# Side-chain substitutions in a minibinder against an SRPBCC family protein

The target, an SRPBCC family protein from Hyphomicrobiales: MSYDGVFLDNSTVRFERLLPGPIERVWNYLTKSEYLETWLAGAKGDWRPGGEITLAFTFSAQDECGDSSCKGVIQDYDPPRLLSYNWTELDPAGKAKPASIVRFELSPEGDEVRLVLTHRKLAADEMPGFGAGWDSHLHYLAARLGGEPVKTFSEVFQPALKHYATLAKQ

The starting 79-residue minibinder: SRREEFDRLLAELARRFEEKGVPPEEAEEILEAVIDAGKRRRLPHPNYSFMAKLYEIFEDEEDGDEMLDELFRLAFDDR

Backbone model:
């Protein structure tokens, strides 16, 4: 069990995972709200080139308004192989952070699916958090696709964060 | 209760910020982020840079990791 995220430079993190197929099922986990919320975030929007999407990474007991969220505009959309969108977060005061770009590439590999996730244009101080975050969420994705129980946040994210924080200092 | 323990650990975190001389503006921003994360109680956001900063701030303290691990377990793990 090793952490496989790679920092390609001071602004780019990359993961490569082999997931249970078929590719159309994996694609649904990237693009349909009912599946996205099981491993990543609540999701709304138009999955098409130029479409606006919103990812809500938290649920509140009362509402989903006012939560931190990622807003994006879909750039690449070639089902079931390619999805990319920009990644813009707003703080509650409304000040936008510079956008980054996440890209998902899927290819069939026998009965499995190879996923390449690349998140680029990150700020250098964001690299450990995004490394640990994607490593953890990709664990949840693989577990959901394979019908496996998921580990707790403490078991997944905290060790990953320590790993990627060390990696960022190299 | 779980809420009481979370509040106790949050107060402990605030106390340790003061002891380490963390600037008050920075400490307040981080504490607000931790409180907000605890209210949400769901899978972690991919960018939790405040968590990375917390572990860095306390990396040289004997029980810093244990305090943070428990605080975030109460915020995110099982209900």
């Amino acid at each position: 069990m090793s952490y496989d995220g790679v920092f390609l430079d001071n602004s780019t993190v990359r993961f490569e995972r082999l997931l249970p197929g078929p590719i159309e099922r994996v694609w649904n986990y990237l693009t349909k709200s009912e599946y996205l919320e099981t491993w990543l975030a609540g999701a709304k929007g138009d999955w098409r080139p130029g479409g606006e999407i919103t990812l809500a990474f938290t649920f509140s007991a009362q509402d989903e308004c006012g939560d931190s969220s990622c807003k994006g505009v879909i750039q690449d959309y070639d089902p079931p192989r390619l999805l990319s969108y920009n990644w813009t977060e707003l703080d509650p005061a409304g000040k936008a952070k510079p956008a980054s770009i996440v890209r998902f590439e899927l290819s069939p590999e026998g009965d499995e699916v190879r996923l390449v996730l690349t998140h680029r244009k990150l700020a250098a101080d964001e690299m450990p958090g995004f490394g640990a975050g994607w490593d953890s969420h990709l664990h949840y994705l693989a577990a959901r696709l394979g019908g496996e129980p998921v580990k707790t946040f403490s078991e997944v994210f905290q060790p990953a964060l320590k790993h990627y924080a060390t990696l960022a200092k190299q | 209760s779980r809420r009481e323990e979370f509040d106790r650990l949050l107060a402990e975190l605030a106390r340790r910020f003061e002891e380490k001389g963390v600037p008050p503006e920075e400490a307040e921003e981080i504490l607000e982020a931790v409180i907000d994360a605890g209210k949400r109680r769901r899978l972690p956001h991919p960018n939790y840079s405040f968590m990375a900063k917390l572990y860095e701030i306390f990396e040289d303290e004997e029980d810093g990791d244990e305090m943070l691990d428990e605080l975030f377990r109460l915020a995110f793990d099982d209900r």

In the starting model, the binder's third and fourth helices and nearby loops lay against a largely aromatic site, including the target's Phe57, Trp87, Phe130, Phe153 and Phe157. All structures and effects on binding described here were computed, not measured.

Each variant was made from the best design so far, the incumbent, and compared with it. Substituted residues are the binder's, and their contact partners are the target's.

## Arg42 to Ile, Asn47 to His, Asp65 to Asn

Loop residue Arg42 rested on the target's Phe59, Asn47 hydrogen-bonded to Glu126 and touched Phe130, and Asp65 grazed Lys162. The variant was predicted to bind worse and was dropped. It could not be placed reliably, leaving the cause unclear.

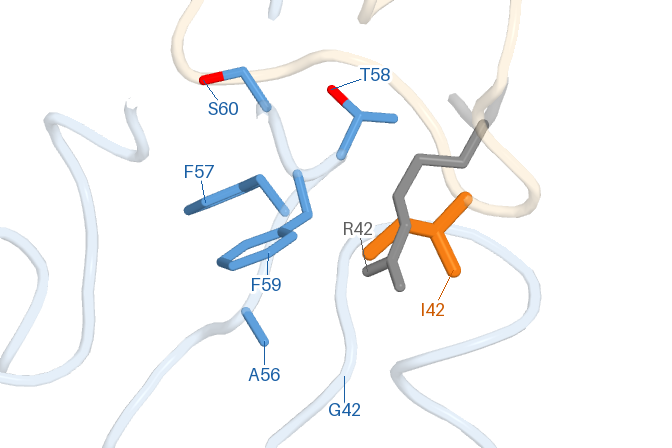
Arg42 to Ile near the target's Phe57 and Phe59, with the old side chain gray, the new one orange and target residues blue. In every panel, a dashed line is a polar contact in that particular model; a bond that most other predictions lack is treated as absent in the text.

## Arg42 to Glu, Pro46 to Asn

Arg42 lay against the target's Phe59, and Pro46, in the third helix, against Phe57 and Trp87. Predicted affinity decreased, so the starting design stayed. The binding geometry was too uncertain to suggest why.

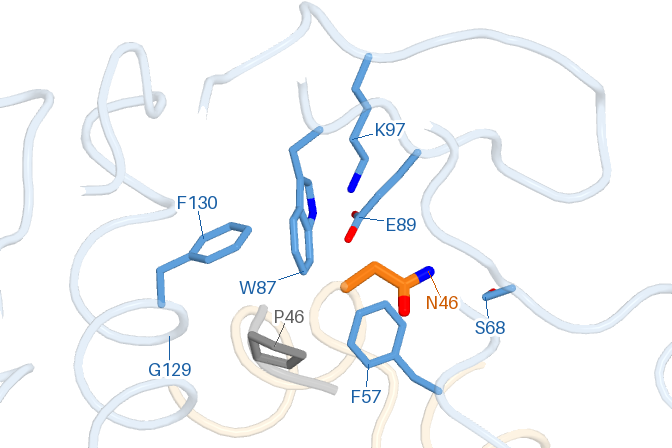
Pro46 to Asn, overlaid on the earlier pose, near the target's Phe57, Trp87 and Glu89.

## Arg42 to Ile, Asp77 to Ser

Besides Arg42's contact with Phe59, this pair involved Asp77's hydrogen bonds to the target's Thr152, Ser154 and nearby backbone. The result was a predicted loss, with no dependable pose. A shorter, neutral serine may have been unable to maintain those bonds.

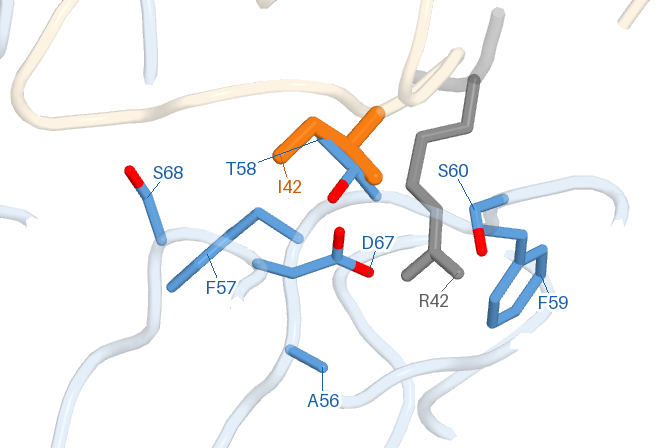
Arg42 to Ile, overlaid on the earlier pose, beside the target's Phe57 and Phe59.

## Leu43 to Val, His45 to Phe

Loop residue Leu43 touched the target's Trp39 and Tyr140, while His45, in the third helix, touched Phe57. Predicted affinity increased greatly, and this variant became the incumbent.

The binder shifted, bringing Val43 to Phe157. Phe45 settled among the target's Leu40, Phe57, Trp87, Phe130, Gly133, Trp134 and His137. This mostly hydrophobic pocket probably suited a nonpolar ring better than histidine, although neither substitution was tried alone.

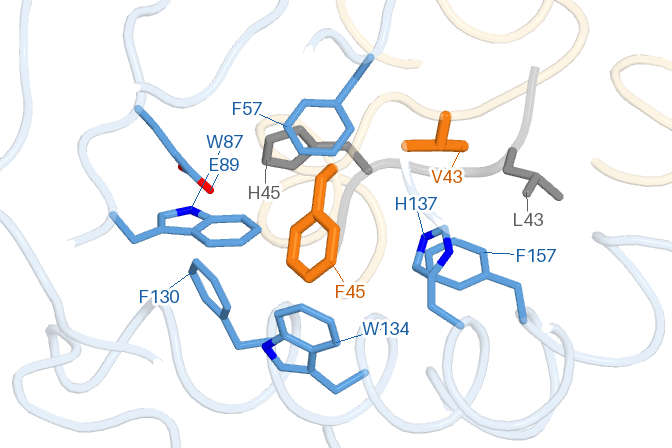
His45 to Phe and Leu43 to Val, with the target's Phe57, Trp87, Phe130, Trp134 and Phe157.

## Arg40 to Trp, Val43 to Ala

In the shifted pose, second-helix Arg40 touched the target's Phe59 and Cys65, formed a salt bridge with Asp63 and hydrogen-bonded to the Gly66 backbone. Val43 met Phe157. The pair brought a large predicted gain and was carried forward.

Trp40 lay on Thr58, and Ala43 only brushed Phe57. The binder's Ser49 gained hydrogen bonds to the backbone of Glu126 and Gly129. Better seating of the third helix may have outweighed the lost salt bridge.

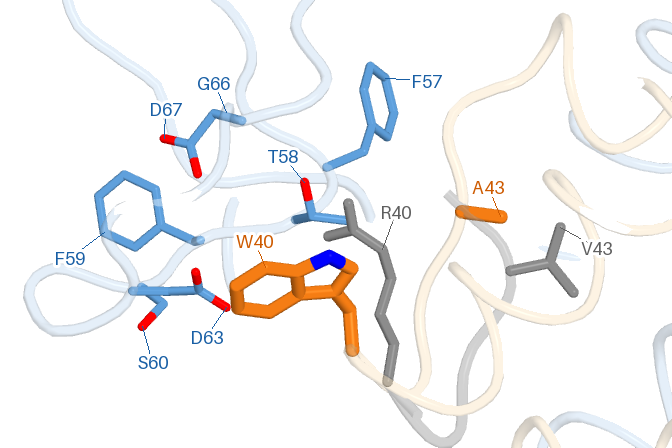
Arg40 to Trp and Val43 to Ala, with the target's Phe57, Thr58 and Asp63.

## Phe45 to Tyr, Tyr55 to Val

Phe45 filled the aromatic pocket, while Tyr55, further along the same helix, hydrogen-bonded to the target's Gln158 and touched Leu161 and Lys162. These substitutions were expected to hurt badly and were discarded.

The pose shifted, Tyr45 kept only Phe57 and Trp87, and Val55 lost Gln158. The pocket may have had no room for a hydroxyl, but the missing hydrogen bond could also have mattered.

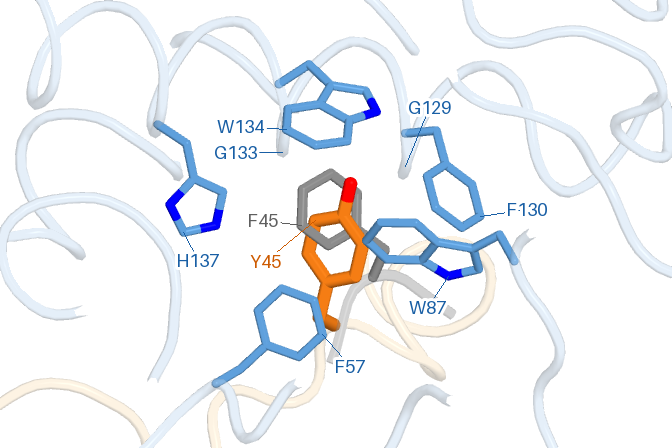
Phe45 to Tyr among the target's Phe57, Trp87, Phe130 and Trp134.

## Arg73 to Met, Phe76 to Leu

In the fourth helix, Arg73 hardly reached the target's Ser154, whereas Phe76 sat against Phe153 and Phe157. Predicted affinity fell sharply, and the incumbent stood. No reliable pose emerged, though losing ring-to-ring contact was a plausible cost.

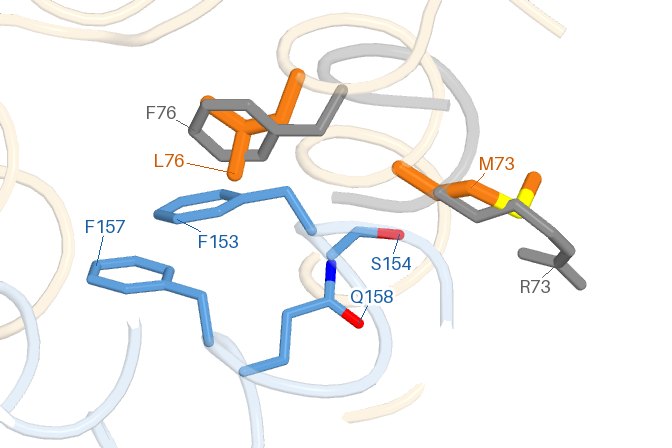
Phe76 to Leu and Arg73 to Met near the target's Phe153, Ser154 and Phe157.

## Ala43 to Lys, Phe45 to Gln, Arg73 to Tyr

Ala43 and Arg73 only skimmed the target's Phe57 and Ser154, respectively, while Phe45 occupied the pocket. This variant was predicted to bind far worse and was set aside. Its placement was uncertain, but polar glutamine would probably be a poor filler for that hydrophobic space.

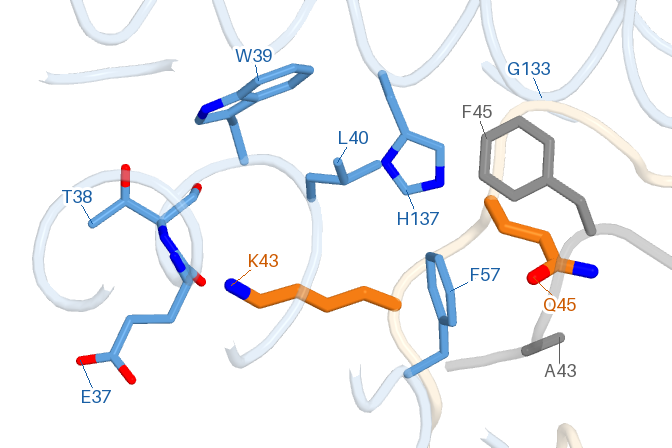
Phe45 to Gln and Ala43 to Lys, overlaid on the earlier pose, near the target's Trp39, Leu40 and Phe57.

## Arg42 to Phe, Glu59 to Trp, Phe72 to Tyr

Arg42 touched the target's Phe59 and hydrogen-bonded to the Phe57 backbone. Loop residue Glu59 formed a salt bridge with Lys169, and fourth-helix Phe72 met Gln158 and Leu161. A large predicted loss left the incumbent in place.

Phe42 reached a different patch, including Trp39, Tyr140 and Phe153, and Tyr72 kept its neighbors. Trp59 touched Lys169 without pairing charges, and the binder's Ser49 lost its hydrogen bonds. The added aromatic contact apparently could not compensate.

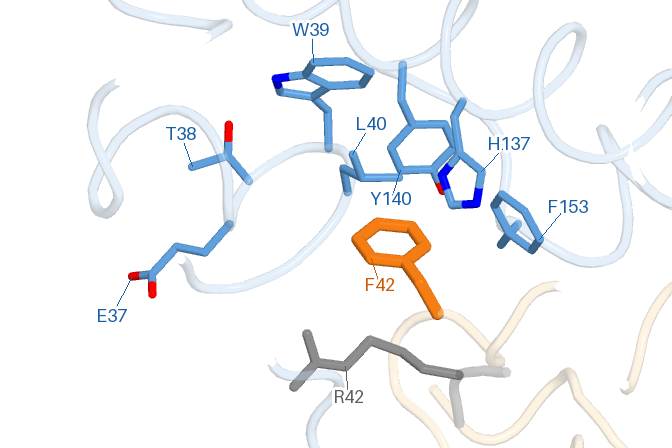
Arg42 to Phe with the target's Trp39, Tyr140 and Phe153.

## Pro44 to Ser, Phe72 to Gln

Loop residue Pro44 touched the target's Ser68, and Phe72 covered Gln158 and Leu161. The variant was predicted to bind much more weakly and was not kept.

Ser44 met Phe57, while Gln72 touched Phe157 and hydrogen-bonded to the Gln158 backbone but lost Leu161. The binder's Ser49 again lost its bonds. A looser loop, reduced hydrophobic cover or both may have been responsible.

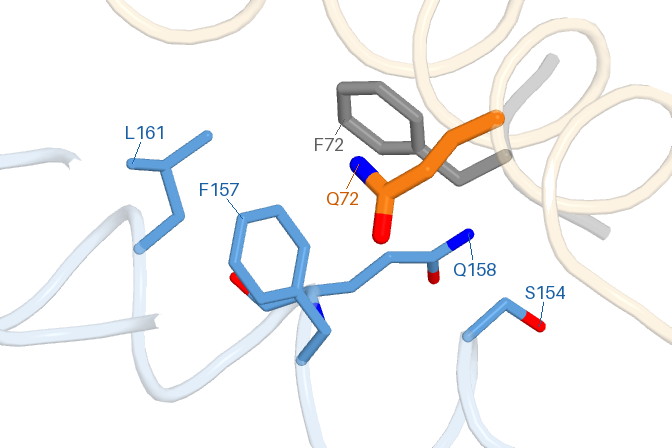
Phe72 to Gln beside the target's Phe157, Gln158 and Leu161.

## Pro46 to Ser, Asp69 to Glu, Asp78 to Pro

Pro46 now lay against the target's Glu89 and Phe130, fourth-helix Asp69 hydrogen-bonded to Gln158, and Asp78 had no lasting partner. Together the substitutions were expected to help, giving a new incumbent.

Ser46 hydrogen-bonded to Glu89 through both side chain and backbone. Proline lacks both the hydroxyl and the backbone NH, making these bonds a likely, though not isolated, source of the gain. Glu69 touched Gln158 without a hydrogen bond, and Pro78 made no steady contact.

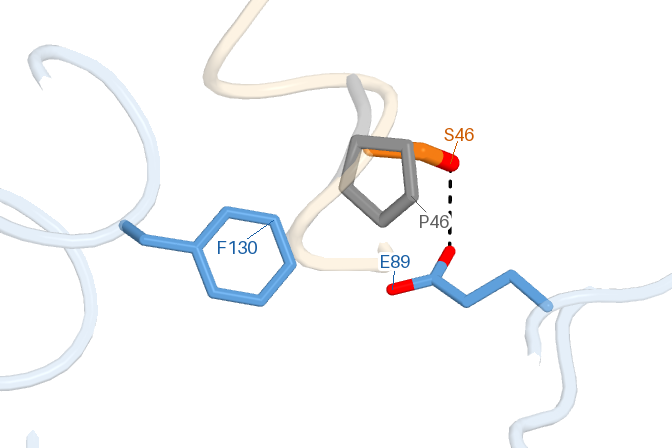
Pro46 to Ser with the target's Glu89 and Phe130.

## Ser49 to Pro, Ala52 to Ser, Asp65 to Thr

In the third helix, Ser49 hydrogen-bonded to the target's Glu126 backbone and Ala52 touched Pro128 and Leu161. Fourth-helix Asp65 formed a salt bridge with Lys162. Predicted affinity dropped steeply, so none was retained.

Pro49 touched Glu126 and Phe130 without the hydrogen bond, Ser52 lost Leu161, and Thr65 scarcely reached Lys162. Any of these could have contributed, as could proline straining the helix.

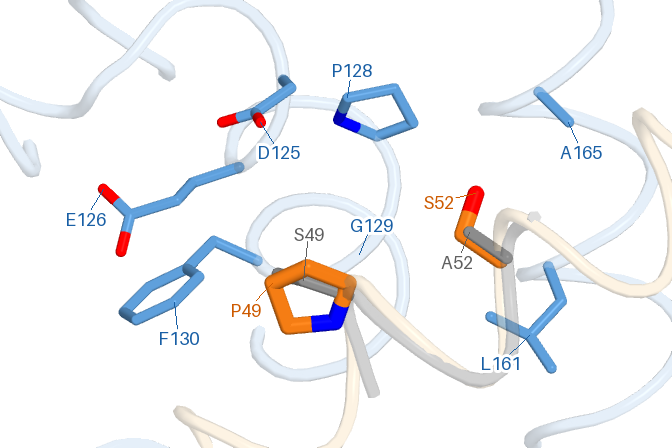
Ser49 to Pro and Ala52 to Ser near the target's Glu126, Pro128 and Leu161.

## Glu56 to Ile, Arg73 to Lys

Third-helix Glu56 had no steady partner, and Arg73 grazed the target's Ser154. Predicted affinity was essentially unchanged, and the incumbent remained. Ile56 reached Ala165 and Lys169, perhaps too peripherally to matter, while Lys73 stayed as marginal as arginine.

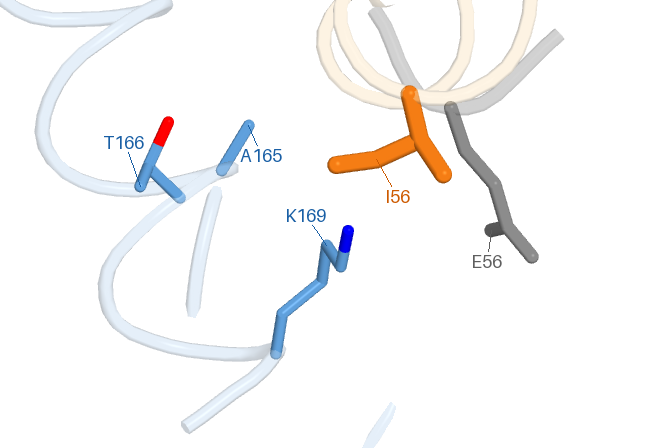
Glu56 to Ile near the target's Ala165 and Lys169.

## Ala75 to Ile, Phe76 to Leu

Ala75 made no regular target contact, while its neighbor Phe76 met Phe153 and Phe157. The pair gave a predicted loss and was dropped.

Ile75 also lacked a partner. Leu76 still touched both rings and added Ser154, but the binder's Ser49 lost its bond to Glu126. Both variants containing Leu76 fared worse, suggesting that this patch preferred an aromatic partner.

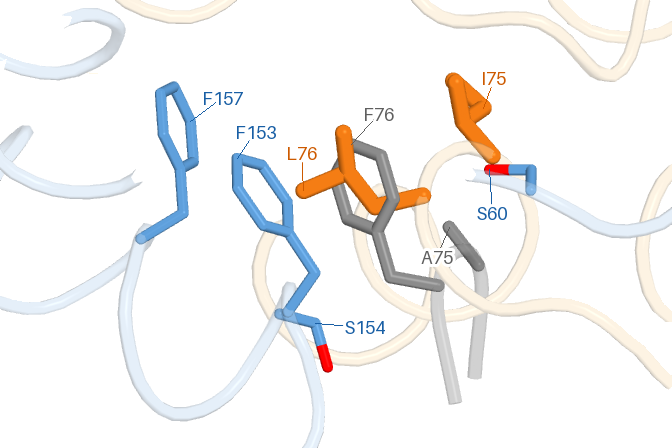
Phe76 to Leu and Ala75 to Ile near the target's Phe153 and Phe157.

## Arg42 to Gln, Tyr48 to His

Arg42 touched the target's Phe57 and Phe59. Third-helix Tyr48 lay across Gly129, Gly133, Phe153 and Phe157 and hydrogen-bonded to His137. The variant was expected to bind far worse and was discarded.

Gln42 kept only Phe57, and His48 only Gly129 and Phe157. Histidine was probably too short to reach His137, although the shorter Gln42 may have shared the cost.

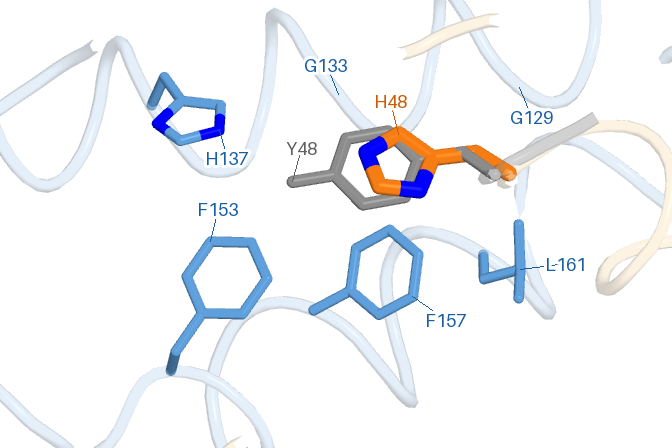
Tyr48 to His among the target's Gly129, His137, Phe153 and Phe157.

## What this target wants from a binder

The best design overall: SRREEFDRLLAELARRFEEKGVPPEEAEEILEAVIDAGKWRRAPFSNYSFMAKLYEIFEDEEDGDEMLEELFRLAFDPR

It carried Arg40 to Trp, Leu43 to Ala, His45 to Phe, Pro46 to Ser, Asp69 to Glu and Asp78 to Pro. Its interface was confidently modelled, and its predicted affinity far exceeded the starting design's.

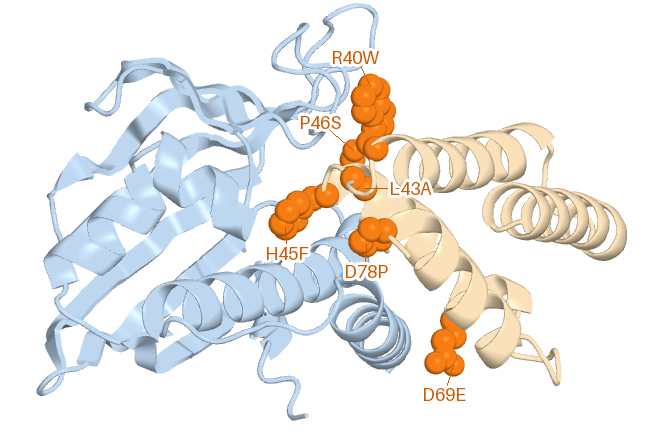
The final complex, with the target pale blue, the binder pale orange and side chains that differ from the start as orange spheres.

The predictions favored an aromatic core on the binder: Phe45 in the pocket around the target's Trp87 and Trp134, Tyr48 reaching His137, Phe72 and Tyr55 over Leu161, and Phe76 against Phe153 and Phe157. Nearby, they favored a bulky Trp40 paired with a small Ala43.

Around that core, the favored design used small hydrogen-bond donors, Ser46 for the target's Glu89 and Ser49 for the Glu126 backbone. Acidic Glu59 and Asp65 faced Lys169 and Lys162, and Asp77 bonded to Thr152 and Ser154.

The predictions argued against polar groups at binder position 45, smaller replacements for the core aromatics, proline at 49 and replacing Arg42. Because substitutions always came in groups, these preferences remain inferences.